# Design review: a minibinder against an alcohol dehydrogenase-like domain

The starting design was a 73-residue minibinder set against a largely helical patch on an alcohol dehydrogenase-like C-terminal domain-containing protein from Aspergillaceae. All structures and binding outcomes here were predicted by computation, and none was measured in an assay.

Target sequence: MGHCLKPRNVATDAVKTSYHAATRRAKVKPGQVAFLFDLGGLGFNALQIVLYRGARVIASDVRAELLDQGAQFGVPREDIVPAGKSVCDFVRERRLQGRIDTTLDFVGMHQTFQDAQHIIRRGGKLLCVGTLDEQNRVDMKIGIQKRLKIVF

Starting binder sequence: QYRALLKGFPPDDATEEEAEEYGKALFLGYDRVIEKAEASGDEDALRALREQLGEHVDVDAFEEARRRLREAQ

The binder's first helix made most of the contacts. Its Glu18 and Glu21 formed salt bridges with the target's Arg24 and Arg53, and its Tyr22 lay against the target's Val15, Tyr19 and Ile49. Binder residues Glu21, Lys24, Ala25 and Leu28 gathered around the target's Tyr52, while Tyr30 and Val33, joined by Leu49 from the second helix, met the target's Phe73. A binder loop ahead of the first helix reached the target's Lys16, Tyr19 and Arg24.

Each variant carried one swap in the binder and was compared with the baseline, the best design up to that point.

## 1. Q52M

Q52M left predicted affinity about level, and the baseline stayed. The binder's Gln52, in the second helix, had hydrogen-bonded to the target's Gln69. Methionine instead packed against Gln69 and Phe73, and the binder's Tyr22 and Leu26 picked up contacts with the target's Lys16 and Val15, respectively. The added contacts may simply have offset the lost bond.

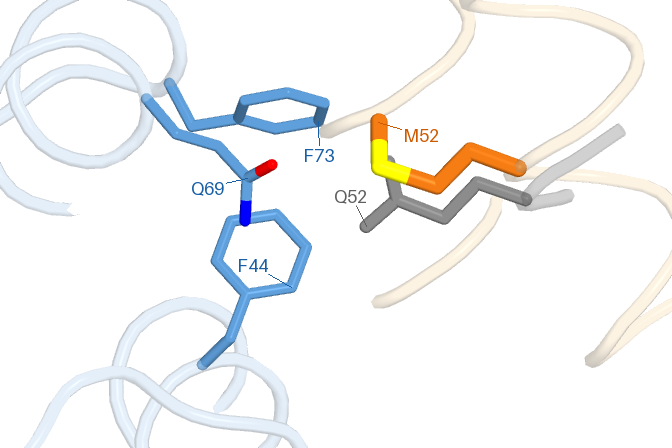
Q52M with the target's Phe44, Gln69 and Phe73, showing the old side chain in gray, the new one in orange and target residues in blue. In every panel, a dashed line is a polar contact in that particular model; the text follows the consensus of the predictions, so the two can differ.

## 2. K24M

K24M was computed to be unfavorable and was dropped. Methionine rested on the target's Tyr52 much as the binder's Lys24 had, while elsewhere the bond from binder Gln52 to target Gln69 disappeared. The local packing did not explain the decline, though the loss of lysine's charge may have mattered.

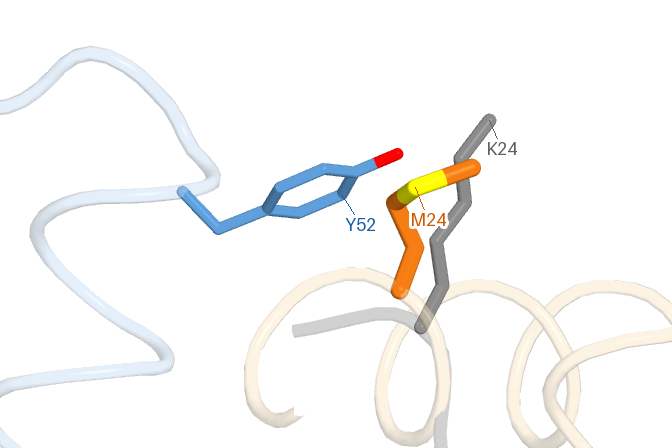
K24M beside the target's Tyr52.

## 3. K24Y

The K24Y variant ranked lower than the baseline. An aromatic ring might in principle have stacked on the target's Tyr52, where lysine had lain, but the variant could not be placed reliably on the target. Like methionine, tyrosine removed a positive charge from this first-helix position.

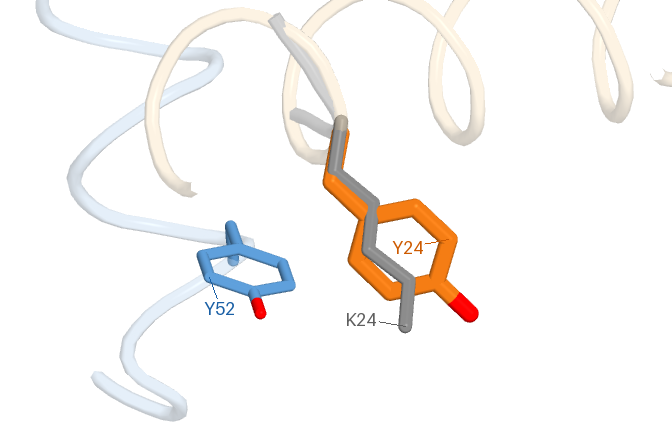
K24Y with the target's Tyr52.

## 4. Y22F

With Y22F, the ranking was essentially unchanged, so tyrosine stayed. Phenylalanine kept the packing on the target's Tyr19 and Ile49 and traded Val15 for Asn45. The two side chains differ only by a hydroxyl, which suggested that this group added little at binder position 22.

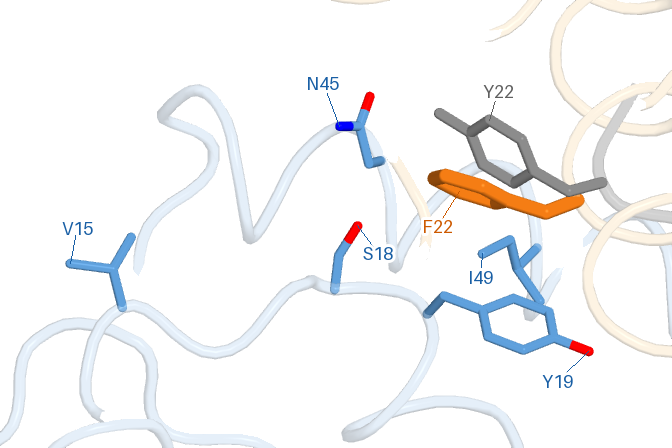
Y22F among the target's Val15, Ser18, Tyr19, Asn45 and Ile49.

## 5. L49T

Predicted affinity fell with L49T. The binder's Leu49 had reached from the second helix to the target's Phe73, and the variant's binding position was uncertain. Threonine is shorter, more polar and less suited to a helix, so it probably covered that ring less well.

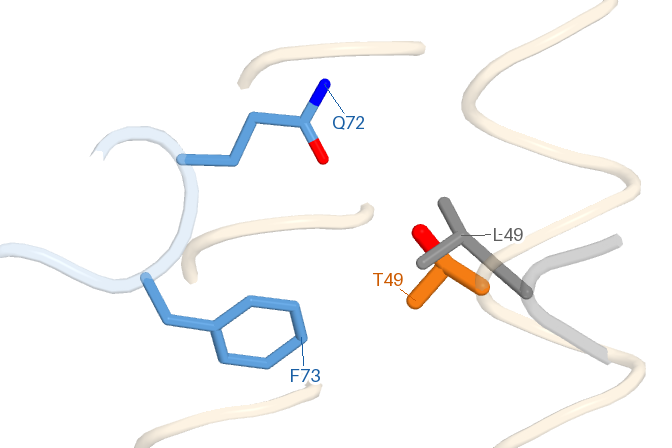
L49T near the target's Gln72 and Phe73.

## 6. A25G

A25G ranked far lower. The binder's Ala25 had set its methyl group against the target's Tyr52, and without it no dependable pose emerged. Glycine offers no side chain for packing and makes a helix more flexible, and either effect could have unsettled this part of the interface.

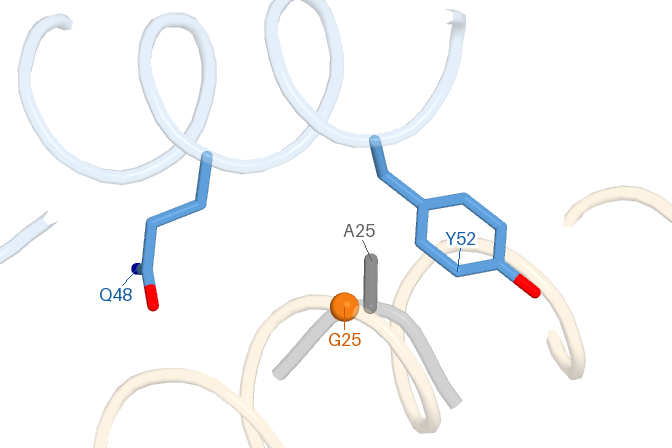
A25G facing the target's Gln48 and Tyr52.

## 7. E21R

E21R was computed to be strongly unfavorable. The binder's Glu21 had hydrogen-bonded to the target's Tyr19, packed on Tyr52 and formed a salt bridge with Arg53. The variant gave no trustworthy complex to inspect, but arginine would have removed that pairing and brought like charges together.

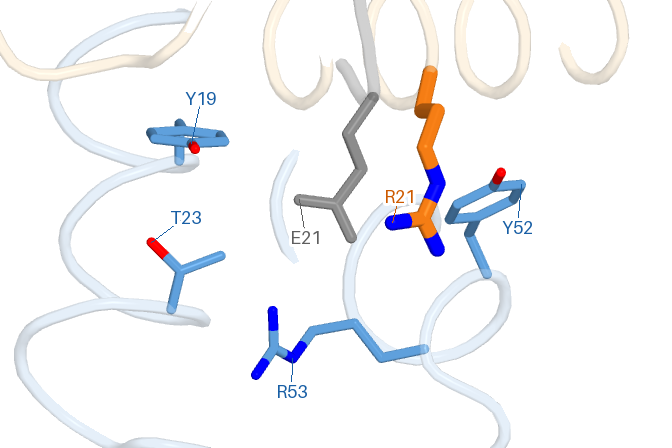
E21R with the target's Tyr19, Thr23, Tyr52 and Arg53.

## 8. V33S

The V33S swap lowered predicted affinity. Valine on the binder's first helix had packed against the target's Gln72 and Phe73, whereas the serine variant's placement was unclear. A small polar side chain likely provided too little nonpolar surface to fill the same space.

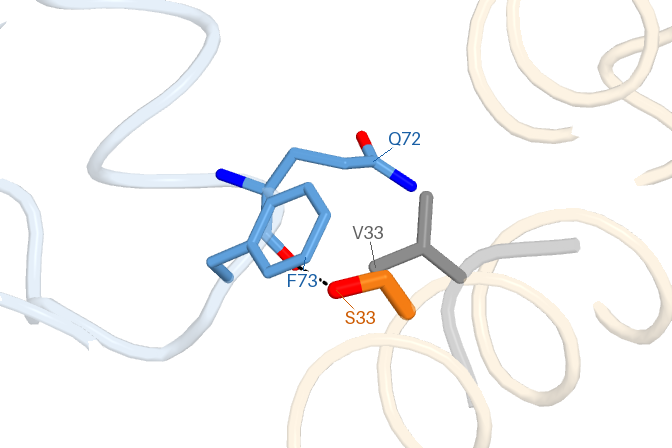
V33S beside the target's Gln72 and Phe73.

## 9. K24V

K24V ranked lower and was set aside. The binder's Lys24 had lain on the target's Tyr52, and with valine the pose was in doubt. Methionine, tyrosine and valine differ widely in shape, yet all trailed lysine. That pointed tentatively to the charge they lacked, which can interact favorably with an aromatic ring.

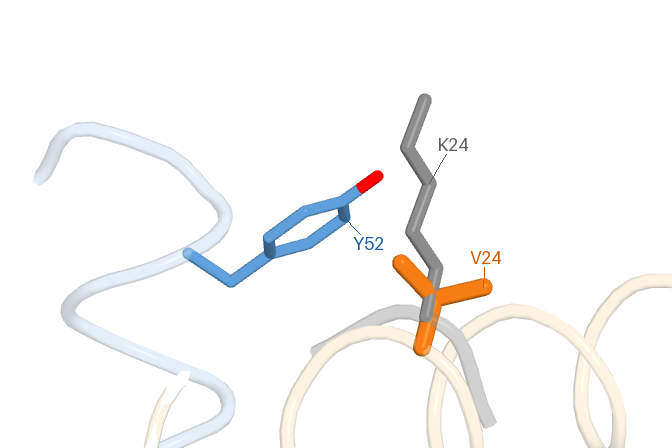
K24V next to the target's Tyr52.

## 10. V33Y

Predicted affinity fell steeply with V33Y. Valine's fit against the target's Gln72 and Phe73 gave way to a complex that could not be modelled with confidence. Tyrosine may have been too bulky. Together with the serine result, this suggested that binder position 33 needed a compact, nonpolar side chain.

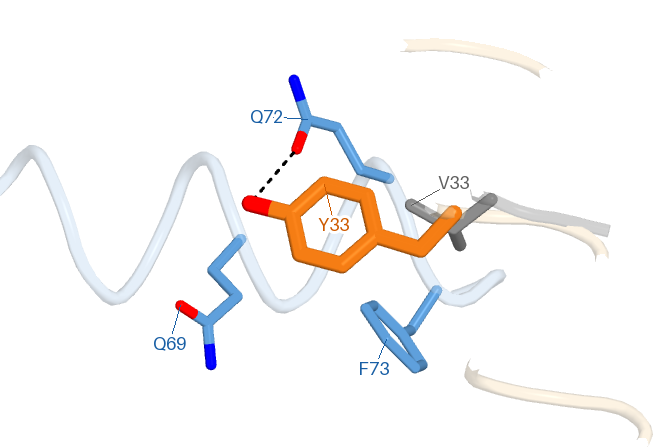
V33Y with the target's Gln69, Gln72 and Phe73.

## 11. A25Q

The A25Q variant ranked far below the baseline and had no well-defined pose. Glutamine suits a helix, so the likelier problem was crowding where alanine had met the target's Tyr52. With both glycine and glutamine faring badly, binder position 25 appeared to have room for a methyl group and little more.

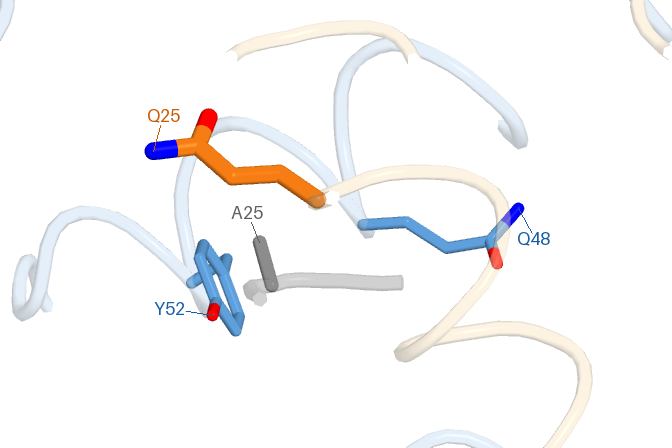
A25Q near the target's Gln48 and Tyr52.

## 12. E21N

E21N brought a large fall in predicted affinity. Asparagine is neutral and shorter than glutamate, so it could not reproduce the salt bridge to the target's Arg53 and might not reach Tyr19. The pose was too uncertain to check this. Since arginine had also failed, the loss of the acidic group seemed the common cause.

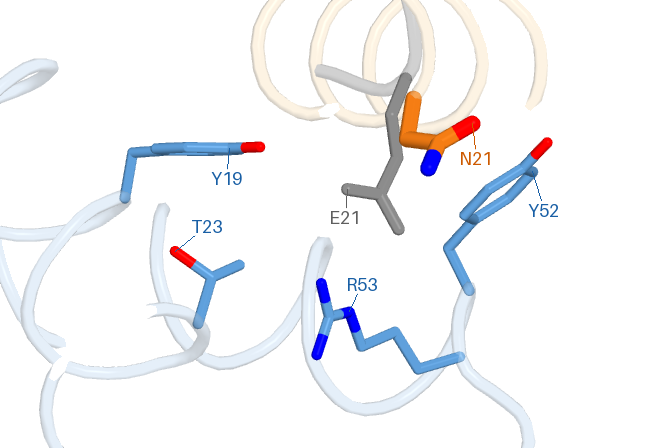
E21N with the target's Tyr19, Thr23, Tyr52 and Arg53, the variant laid onto the earlier design's pose.

## 13. L26K

L26K ranked far higher and became the baseline. The binder's Leu26, in the first helix, had only grazed the target's Gln48. Lysine packed against Gln48 and hydrogen-bonded to Asn45. Its long chain and terminal amine appeared to suit these amide side chains, to which leucine could offer no hydrogen bond.

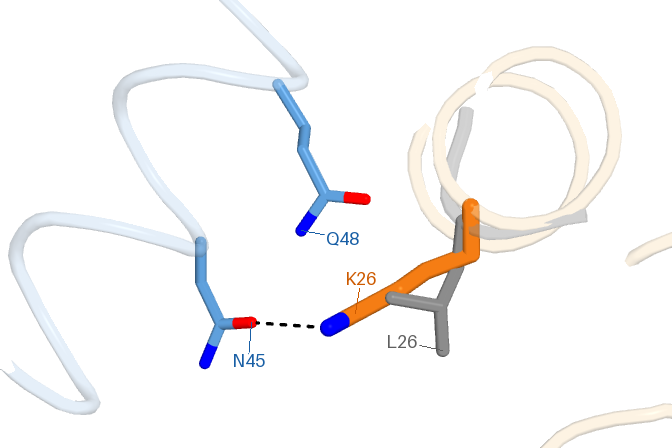
L26K with the target's Asn45 and Gln48.

## 14. K26M

K26M was computed to be highly unfavorable, so lysine was retained. Methionine made only glancing contact with the target's Asn45 and Gln48, losing both the hydrogen bond and the packing. Because it is also long and flexible, the comparison suggested that lysine's advantage came from its charged amine rather than from reach alone.

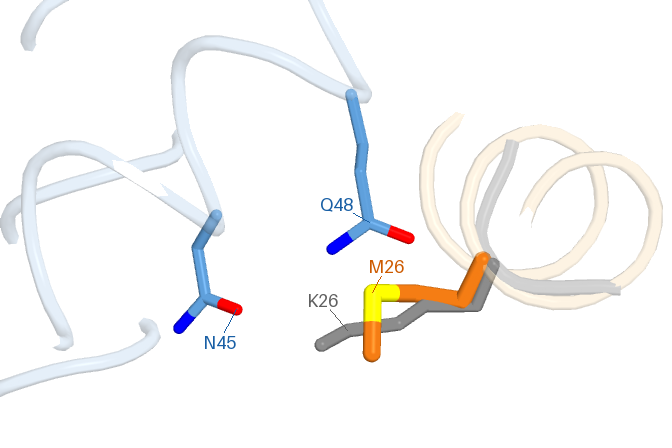
K26M with the target's Asn45 and Gln48, the old binder laid onto the new pose.

## 15. Y22I

Predicted affinity rose with Y22I, which joined Lys26 in the baseline. The binder's Tyr22 had by then been packing on the target's Tyr19 and Ile49 and hydrogen-bonding to Asn45. Isoleucine packed on Val15 and Tyr19 instead.

Other contacts moved too. The binder's Lys7 backbone bonded to the target's Thr12, and binder Glu18 bonded to target His20. Binder Lys26 exchanged its packing on Gln48 for Val15, while binder Pro11 left His20. The smaller side chain may have let the surrounding residues settle better. As with phenylalanine, the hydroxyl seemed dispensable.

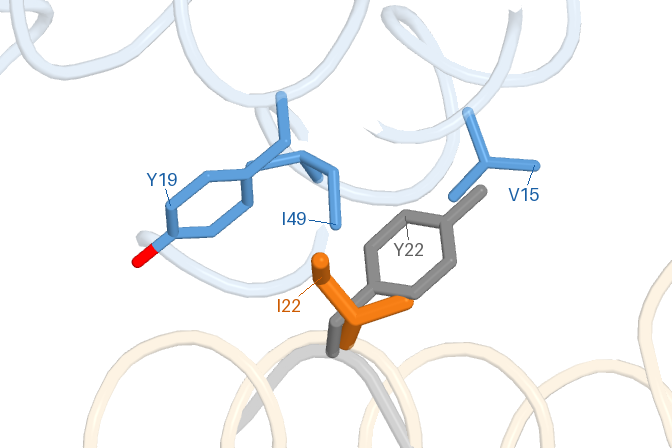
Y22I with the target's Val15, Tyr19 and Ile49, the old binder laid onto the new pose.

## 16. A14L

A14L was computed to be favorable and was carried forward. The binder's Ala14, in the loop before the first helix, had made no lasting contact with the target. Leucine reached the target's His20 and packed against it. The gain plausibly came from this added contact, made without giving up an existing one at that position.

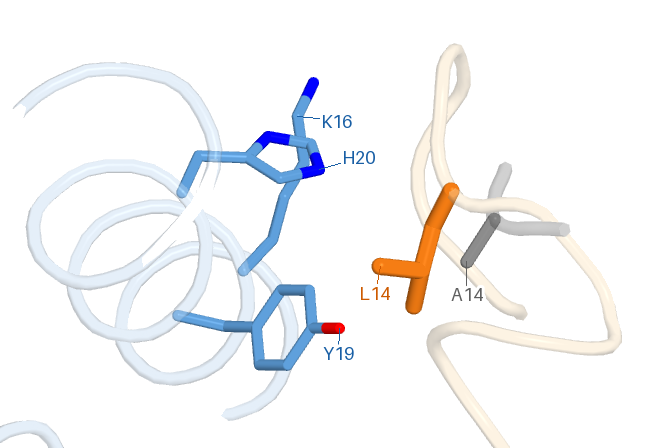
A14L near the target's Lys16, Tyr19 and His20.

## 17. Y30L

The Y30L variant ranked much lower and was discarded. Leucine still touched the target's Phe73, as tyrosine had, but the binder shifted. Its Ile22 gained packing on the target's Ile49, and its Arg32 on Phe73 and Gly74. In the loop, however, Pro11 lost the target's Thr12 and Lys16, and Asp13 lost its backbone bond to Arg24. Tyrosine's larger, flat side chain may have held the binder at an angle that kept the loop engaged.

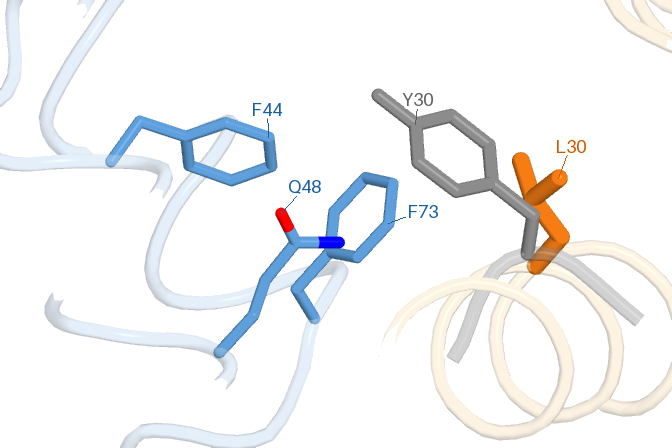
Y30L with the target's Phe44, Gln48 and Phe73.

## 18. Q52E

Q52E lowered predicted affinity, and glutamine stayed. Glutamate lost the hydrogen bond to the target's Gln69 and found no stable partner. Binder Pro11 also left the target's Lys16, and binder Arg32 lost its bond to the Phe73 backbone. Methionine had been tolerated in the starting design, so the trouble was probably a negative charge with no compensating contact, beyond the missing bond itself.

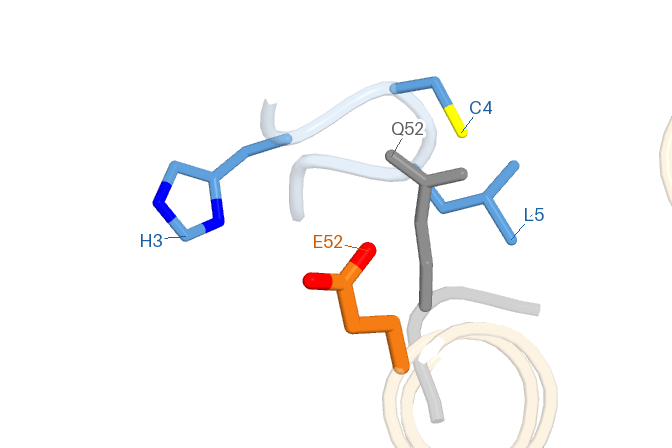
Q52E with the target's His3, Cys4 and Leu5, the old binder laid onto the new pose.

## The final design

The best design was the variant from step 16, which combined L26K, Y22I and A14L and ranked far higher than the start.

Final binder sequence: QYRALLKGFPPDDLTEEEAEEIGKAKFLGYDRVIEKAEASGDEDALRALREQLGEHVDVDAFEEARRRLREAQ

Its interface was predicted with confidence. The binder's Lys26 hydrogen-bonded to both Asn45 and Gln48 of the target, and its His56 packed on the target's Ala11 and Val15. The original salt bridges and the clusters around the target's Tyr52 and Phe73 remained.

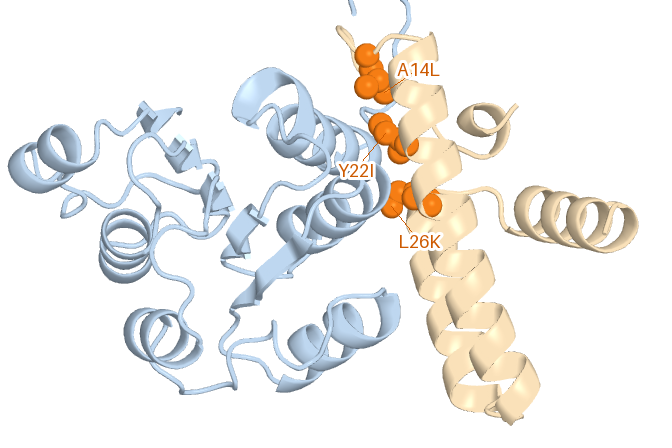
The final complex, with the target in pale blue, the binder in pale orange and the side chains that differ from the start as orange spheres.

## What this target wants from a binder

Along the binder's first helix, the predictions favored glutamate at position 21 to engage the target's Arg53 and Tyr19, and lysine at 26 to bond with Asn45 and Gln48. Against the target's Tyr52, they favored alanine at 25 and lysine at 24. With Lys26 present, isoleucine at 22 was preferred to tyrosine against Val15 and Tyr19, and leucine at loop position 14 added packing on His20. The binder's Glu18 kept its salt bridge to the target's Arg24, but its importance was not tested.

Around the target's Phe73, the predictions favored closely fitted packing from tyrosine at binder position 30, valine at 33 and leucine at 49. Position 52 accepted a neutral glutamine or methionine near the target's Gln69.

The largest predicted penalties came from removing the acid at 21 or the amine at 26, shrinking or enlarging Ala25, putting tyrosine at 33 and replacing the ring at 30 with leucine. The predictions also argued against uncharged replacements at 24, small polar side chains at 33 or 49, and glutamate at 52.